Reading a minibinder interface, edit by edit

The target is a cupin domain protein from Planctomycetia.

Target sequence: MAINHAPPAEIIHLQPLGAQIGSLKTHTLFKTDVMEAIRLVLPAGKQIAEHKAPGEITVQCLEGCVKFSVGETTHEMTAGDLLYLEAAQPHAVEALTDSSVLVTLILNKTH

Starting binder: NDFNYSFSTEPAIEFYDVILEILESGKFSEKSLKRLDKAYDEFEERYMEDDNGDEEDFLKAPYAYWEARSIIKKKMKEQ

In silico complex, binder last:
């Protein structure tokens, strides 16, 4: 199966995956020298253990409901909710229902 | 600060081995960056082709990739 990253200036359709959450995998939407966009595909109950990103990230819930933990704070995110994190802030994710989440990683670059 | 990652699947371990080979070589160039970029793309392809691909390895790979790439670029400027 060929990897199909989105080319620049073309629309990425991020409508809910719905039932496809059970059959699709977390995957990269595109990557460049300075950023990477990933769609997390999280069946209900799926957990991503606490980790740190190498750069600043945005996290946007596209469908479903996830618990997003930063330190001792836990947020419940539903469709349309967005937050961002500074580089190296520990965070964890748990899908409470079938969910997908857009993560955009900004690689730490000096300008 | 220490470059140290743990991967569990063969595609991820092979990708990480390429990183280590480049970093241990002490030779940092555009060729090194292209080799790293190719290894990262091949890892992603193998992950997507594997029905049993490890999502944790997939999510860790950008960390290793980005950090390695930053080190190589910094070393190229110092040469």
């Amino acid at each position: 199966m060929a990897i199909n990253h989105a080319p620049p200036a073309e629309i990425i359709h991020l409508q809910p995956l719905g039932a496809q959450i059970g059959s699709l995998k977390t995957h990269t939407l595109f990557k460049t020298d300075v950023m990477e966009a990933i769609r997390l595909v999280l069946p209900a109950g799926k957990q991503i253990a606490e980790h740190k990103a190498p750069g600043e990230i945005t996290v946007q819930c596209l469908e479903g409901c996830v618990k997003f933990s930063v330190g001792e704070t836990t947020h419940e995110m539903t469709a349309g909710d967005l937050l961002y994190l500074e580089a190296a802030q520990p965070h964890a994710v748990e899908a409470l229902t079938d969910s997908s989440v857009l993560v955009t990683l900004i690689l730490n670059k000096t300008h | 600060n220490d470059f140290n990652y743990s991967f569990s699947t063969e595609p991820a371990i092979e990708f990480y081995d390429v990183i280590l080979e480049i970093l241990e070589s002490g030779k940092f160039s555009e060729k090194s960056l292209k080799r790293l970029d190719k290894a990262y793309d091949e890892f992603e392809e193998r992950y997507m082709e594997d029905d049993n691909g490890d999502e944790e390895d997939f999510l860790k790979a950008p960390y290793a990739y980005w950090e390695a790439r930053s080190i190589i670029k910094k070393k190229m400027k110092e040469q």

Every structure and outcome here is computed from a predicted interface, not measured.

Round 1 makes D41E, E45T and R69N in the starting binder, our first template. Its D41 and R69 form salt bridges with target K31 and D33, and its E45 touches target I3. Is predicted binding better afterward, or not?

Result: Not better; about the same, so the template stays. None of the new residues holds a steady contact, which suggests the old contacts are dispensable or offset by gains elsewhere.

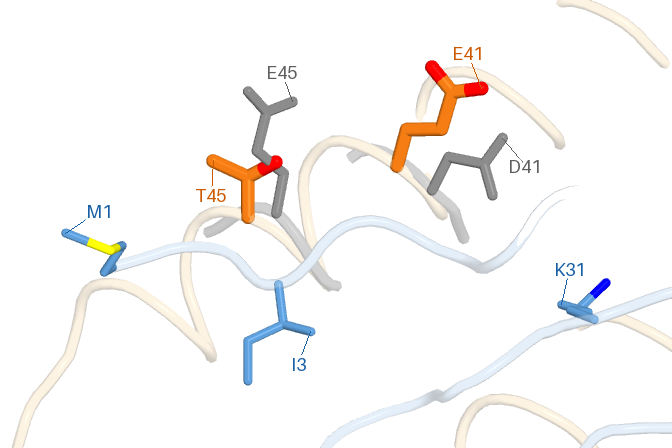
D41E and E45T near target M1, I3 and K31, with old side chains gray, new ones orange and target residues blue. These views use one predicted model apiece and draw its polar contacts as dashes; a bond that most other predictions lack is treated as absent in the text.

Round 2 makes P62V in helix 3, where the proline rests against target E36. Could you tell me whether this improves predicted affinity?

Result: Yes, predicted affinity improves greatly, and P62V enters the template. Valine keeps the contact with target E36 and adds I38. It probably supplies more hydrophobic packing while restoring the helical backbone hydrogen bond that proline cannot donate.

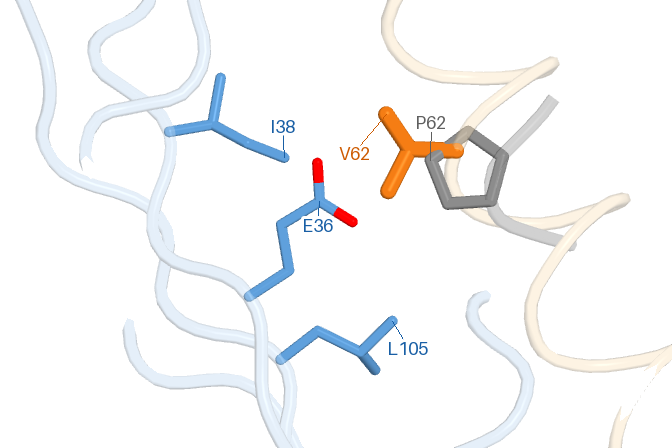
P62V beside target E36, I38 and L105.

Round 3 combines E44N, L59F and W66L. E44, in helix 2, hydrogen-bonds to target H5. In helix 3, L59 touches target L40, I48 and H51, while W66 covers a patch including target K31, L105 and L107 and hydrogen-bonds to E36. Would you expect a stronger or weaker binder?

Result: Weaker, as modelled, and the template stands. N44 only grazes target T28, F59 shifts toward target T26 and I38, and L66 loses the hydrogen bond. Lost polar contacts may matter, but no single edit can be blamed.

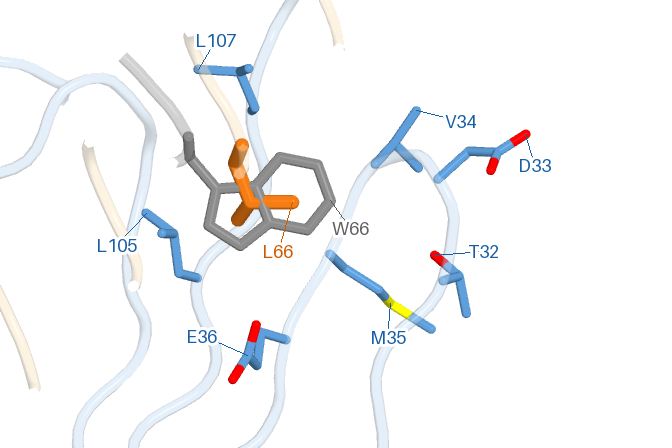
W66L among target D33, M35, E36, L105 and L107.

Round 4 tries Y40D, E56Y and F58N. Y40, in helix 2, hydrogen-bonds to target E36. In helix 3, E56 contacts target I48 and A49, and F58 lies against target T26, H27 and I38. Do these edits strengthen predicted binding?

Result: No, predicted binding gets much weaker, and the edits are dropped. D40 pairs with target K31 and Y56 adds target H51, but the bond to E36 goes and N58 hardly reaches the target. Losing the ring at 58, or placing an acid near target E36, could explain the fall.

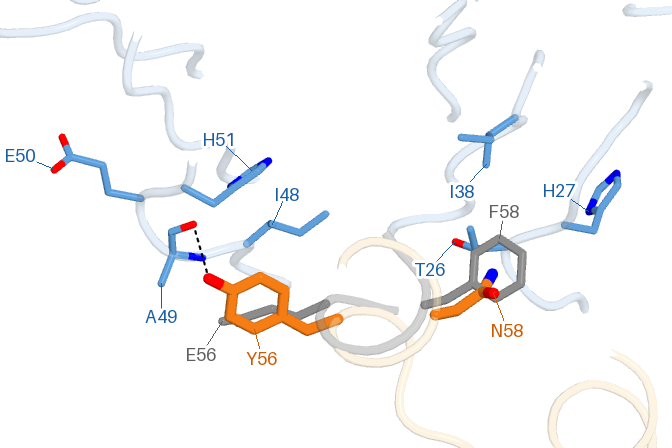
E56Y and F58N with target T26, H27, I38, I48, A49 and H51.

Round 5 makes E56L alone. The glutamate leans on target I48 and hydrogen-bonds to the backbone of A49. It is a basic question, but what does this do to computed affinity?

Result: It reduces computed affinity, so E56 stays. Leucine touches target I48 and H51 but cannot make the hydrogen bond, and binder D54 loses its salt bridge to target K46. Hydrophobic contact seems a poor substitute for these polar links.

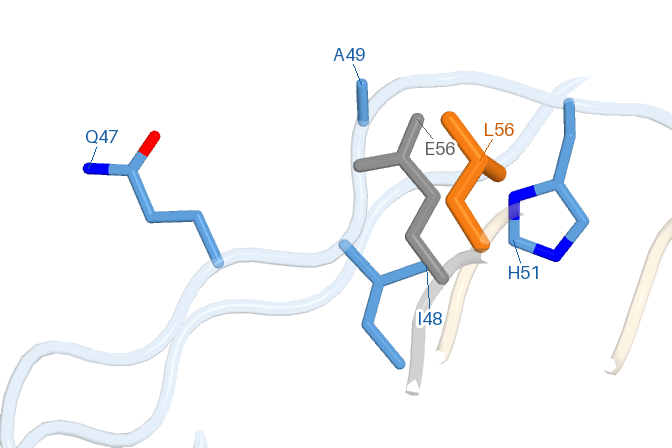
E56L near target Q47, I48, A49 and H51.

Round 6 brings D50A, Y63R and K73R. The backbone of loop residue D50 hydrogen-bonds to target K25. In helix 3, Y63 covers target H51 through P54 and L105, while K73 has no steady partner. What happens to the modelled strength of the complex?

Result: Nothing notable in the prediction, and the template is unchanged. A50 keeps the backbone bond, which plausibly needs no particular side chain. R63 still touches target H51 and P54, and R73 sits near the like-charged target K109.

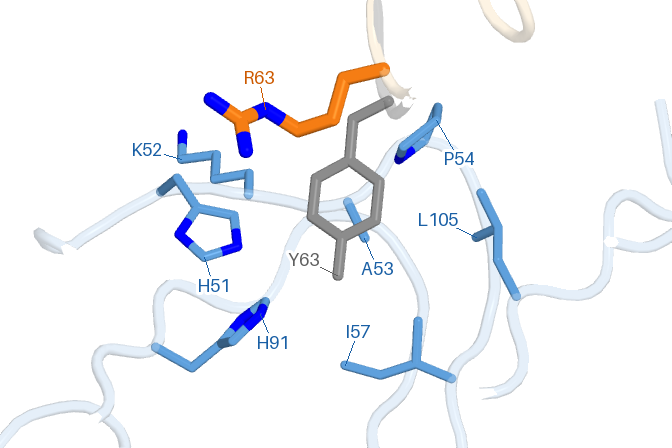
Y63R beside target H51, K52, A53, P54 and L105.

Round 7 places S70E, K73E and K74Y late in helix 3, where none of the old residues steadily touches the target. Is predicted binding better, or not?

Result: Not better; essentially unchanged, and the edits are left behind. E70 brushes target P54 and H111, E73 forms a salt bridge with target K109, and Y74 meets target H111. Contacts near the target's chain end may be too exposed or mobile to add much.

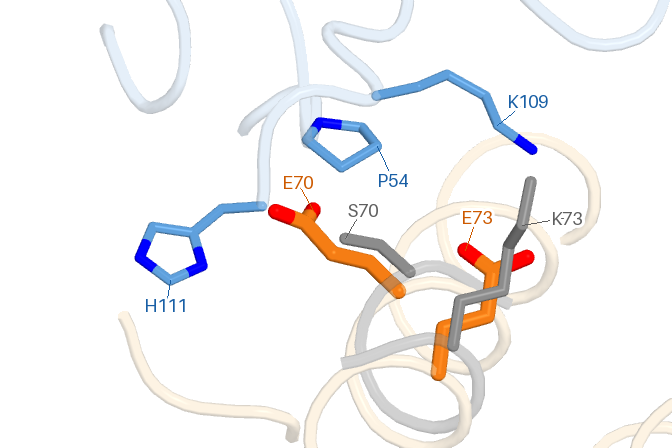
S70E and K73E near target P54, K109 and H111.

Round 8 makes Y40R and M48S in helix 2. Y40 touches target K31 and hydrogen-bonds to E36, while M48 rests on target I3 and H27. Can you say whether predicted affinity improves?

Result: Yes, predicted affinity improves, and both edits join the template. R40 forms a salt bridge with target E36 and a hydrogen bond with T28. S48 hydrogen-bonds to the backbone of target M1 and A2. Either the charge pairing or the small hydroxyl's fit could be responsible.

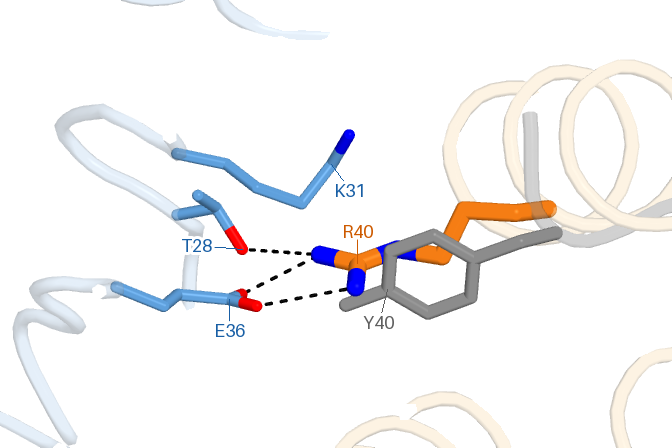
Y40R with target T28, K31 and E36.

Round 9 pairs E45H with E55Q. E45 now hydrogen-bonds to the backbone of target A2, and E55, at the start of helix 3, touches target L42 and K46. Would you predict a stronger or weaker binder?

Result: Much weaker in the prediction, so neither edit is kept. H45 has no steady contact, while Q55 moves to target T26 and the backbone of V41. Position 45 tolerated threonine in round 1, but may matter more now that it helps hold the target's N-terminus. The shift at 55 could also contribute.

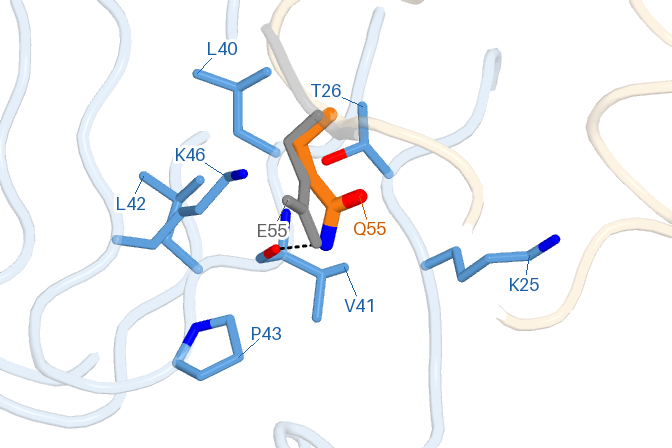
E55Q among target T26, V41, L42 and K46.

Round 10 tests L59Y, replacing a leucine that touches target I48 and H51. Does it strengthen modelled binding?

Result: No, modelled binding gets weaker, and L59 remains. Tyrosine reaches target I38, L40, I48 and V103 and hydrogen-bonds to H91, yet binder V62 loses target I38. The larger ring may displace useful packing nearby, which would also fit L59F in round 3.

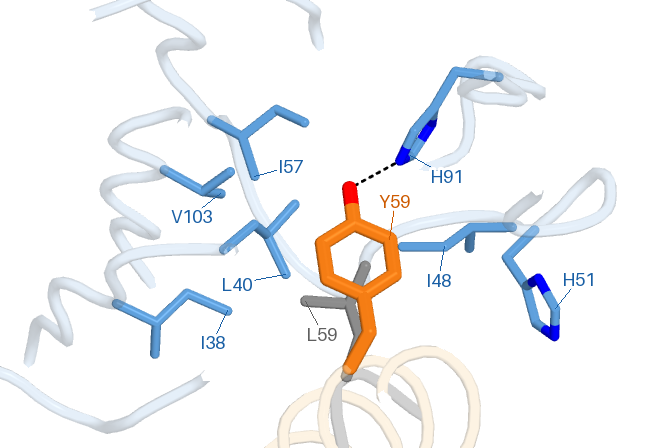
L59Y among target I38, L40, I48, H91 and V103.

Round 11 makes E56R and F58Y. E56 touches target I48 and bonds to the A49 backbone, and F58 sits against target T26 and H27. What does this do to predicted affinity?

Result: It lowers predicted affinity, and the template holds. Y58 gains target I38 and hydrogen bonds to T28, while R56 touches target Q47 and I48 but loses A49. As in round 5, binder D54 also parts from target K46, so removing E56 is a plausible cause.

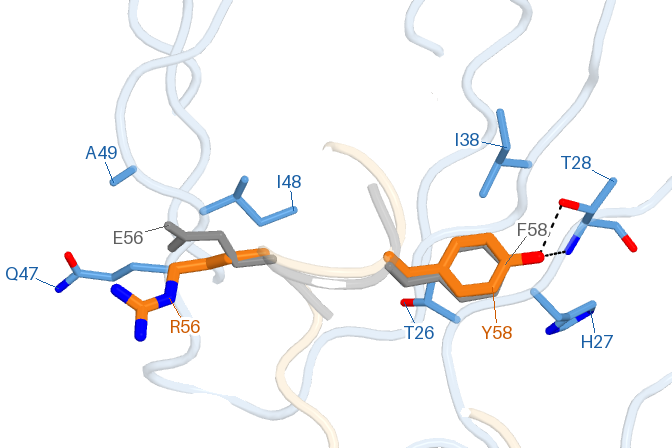
F58Y and E56R with target T26, H27, T28, Q47, I48 and A49.

Round 12 combines V62Y, Y63V and W66E. V62 touches target E36 and I38, Y63 covers target H51 through P54, and W66 hydrogen-bonds to target E36 within its broad patch. What do these edits do to the computed strength of the complex?

Result: They weaken the modelled complex greatly and are discarded. Y62 bonds to target E36 but loses I38, and V63 makes only glancing contact. E66 pairs with target K31 but lies close to the acidic target E36. Repulsion and lost packing probably both contribute.

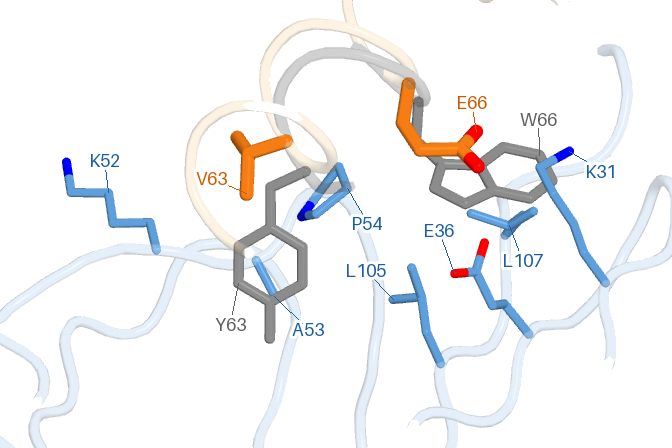
W66E and Y63V near target K31, E36, K52, P54 and L107.

Round 13 tries Y47S, E55P and W66H. Y47, in helix 2, contacts target K25 and T26, E55 touches target L42 and K46, and W66 spans target K31, D33, E36, L105 and L107. Is binding predicted to be better, or not?

Result: Not better; much the same, so the template stays. S47 only skims target K25, but P55 retains the glutamate's partners, and H66 keeps the hydrogen bond to target E36 and much of the packing. A smaller hydrogen-bonding ring seems able to stand in for tryptophan.

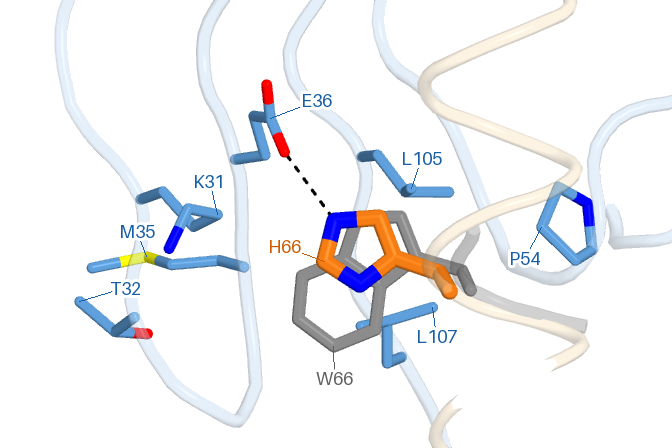
W66H beside target K31, E36, L105 and L107.

Round 14 makes E49R at the end of helix 2, where the glutamate just grazes target M1. Would you tell me whether computed affinity improves?

Result: No, computed affinity is steady, and E49 stays. Arginine likewise only grazes target M1, so the reversed charge probably has little to act on.

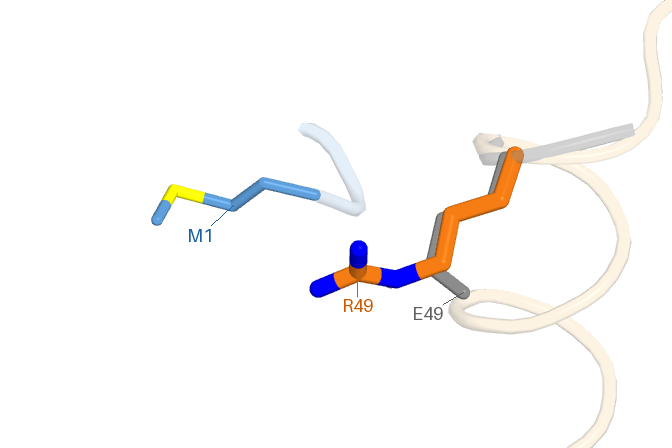
E49R near target M1.

Round 15 introduces E45M, F58T and K73G. E45 bonds to the backbone of target A2, F58 lies on target T26 and H27, and K73 has no steady contact. Would you call the modelled binder stronger or weaker?

Result: Far weaker, as modelled, and the edits are set aside. M45 loses the hydrogen bond, T58 keeps only target T26, and G73 remains without a partner. The losses echo rounds 9 and 4, though glycine may also loosen the helix.

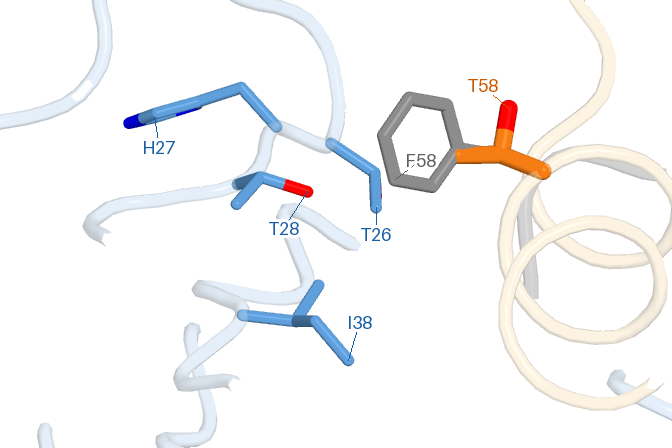
F58T with target T26, H27, T28 and I38.

Round 16 makes Y63S, replacing the ring that lies across target H51 through P54 and L105. Does this strengthen predicted binding?

Result: No, predicted binding stays about the same, and the template keeps Y63. Serine scarcely reaches target K52 and P54, while binder F58 and L59 pick up target I38 and L40. Either the ring contributes little despite its footprint, or its neighbours compensate.

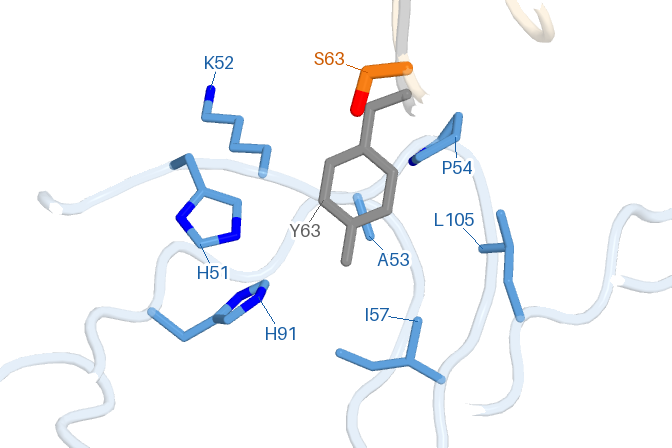
Y63S beside target H51, K52, A53, P54 and L105.

Round 17 makes R40K, E55P and K60L. R40 contacts target T28 and K31 and pairs with E36, E55 touches target L42 and K46, and K60, in helix 3, has no steady partner. What happens to predicted affinity?

Result: Predicted affinity rises, and all three edits enter the template. K40 keeps the salt bridge, P55 keeps its predecessor's contacts, and L60 now rests on target H51. That added packing is a plausible cause, and proline often suits the start of a helix, but neither is tested alone.

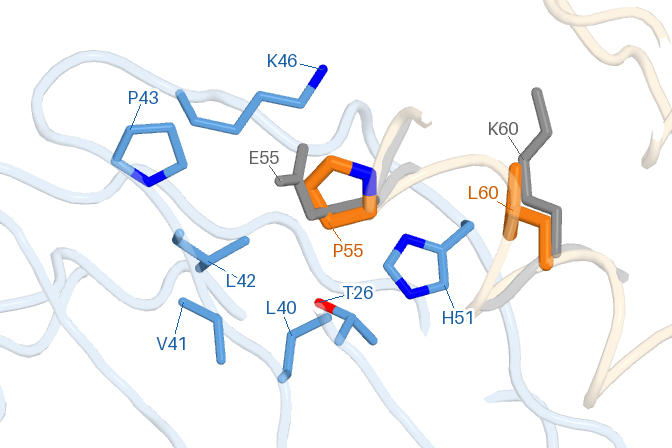
E55P and K60L near target L40, L42, K46 and H51.

Round 18 makes Y63F, removing the hydroxyl from the ring over target H51 through P54 and L105. What does this do to the modelled strength of the complex?

Result: Nothing notable is predicted, and the template is unchanged. Phenylalanine keeps those contacts and adds target I57, so the hydroxyl appears unnecessary.

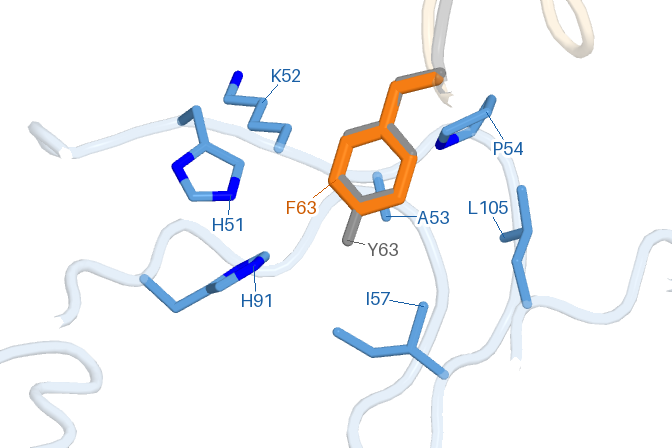
Y63F among target H51, P54, I57 and L105.

The best design is the template from round 17. It differs from the start by Y40K, M48S, E55P, K60L and P62V, and is predicted to bind far better, with a confidently modelled interface.

Final binder: NDFNYSFSTEPAIEFYDVILEILESGKFSEKSLKRLDKAKDEFEERYSEDDNGDPEDFLLAVYAYWEARSIIKKKMKEQ

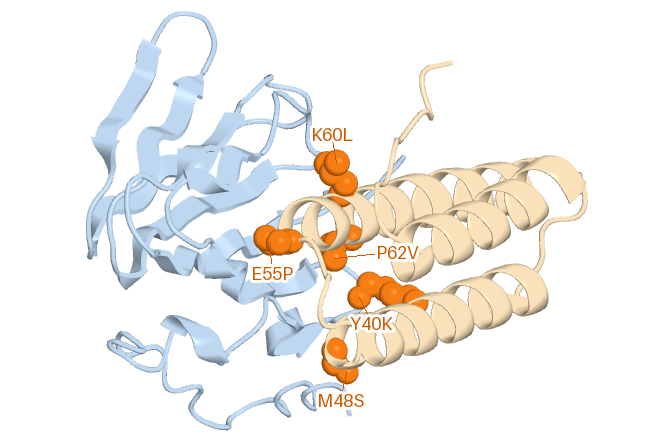
The whole final complex, with the target pale blue, the binder pale orange and side chains that differ from the start as orange spheres.

Against this target, the predictions favor a largely hydrophobic face on binder helix 3. Valine at 62, against target E36 and I38, is the clearest single gain. Around it they favor phenylalanine at 58 over target T26 and H27, leucine at 59 against target L40, and a hydrogen-bonding ring at 66 beside target E36. Proline at 55 and leucine at 60 also fit, though, like 58 and 66, they are judged only from combined edits.

For polar contacts, the predictions favor glutamate at 56 for the backbone of target A49. Combined edits also point to lysine or arginine at 40 facing target E36, and to glutamate at 45 with serine at 48 holding the target's N-terminal backbone.

Binder positions 49 and 63 tolerate varied side chains, and extra contacts from 70, 73 and 74 bring no predicted gain. The predictions argue against proline at 62, bulky rings at 59 and replacing E56, and more tentatively against shrinking F58 or placing acids at 40 or 66, near target E36.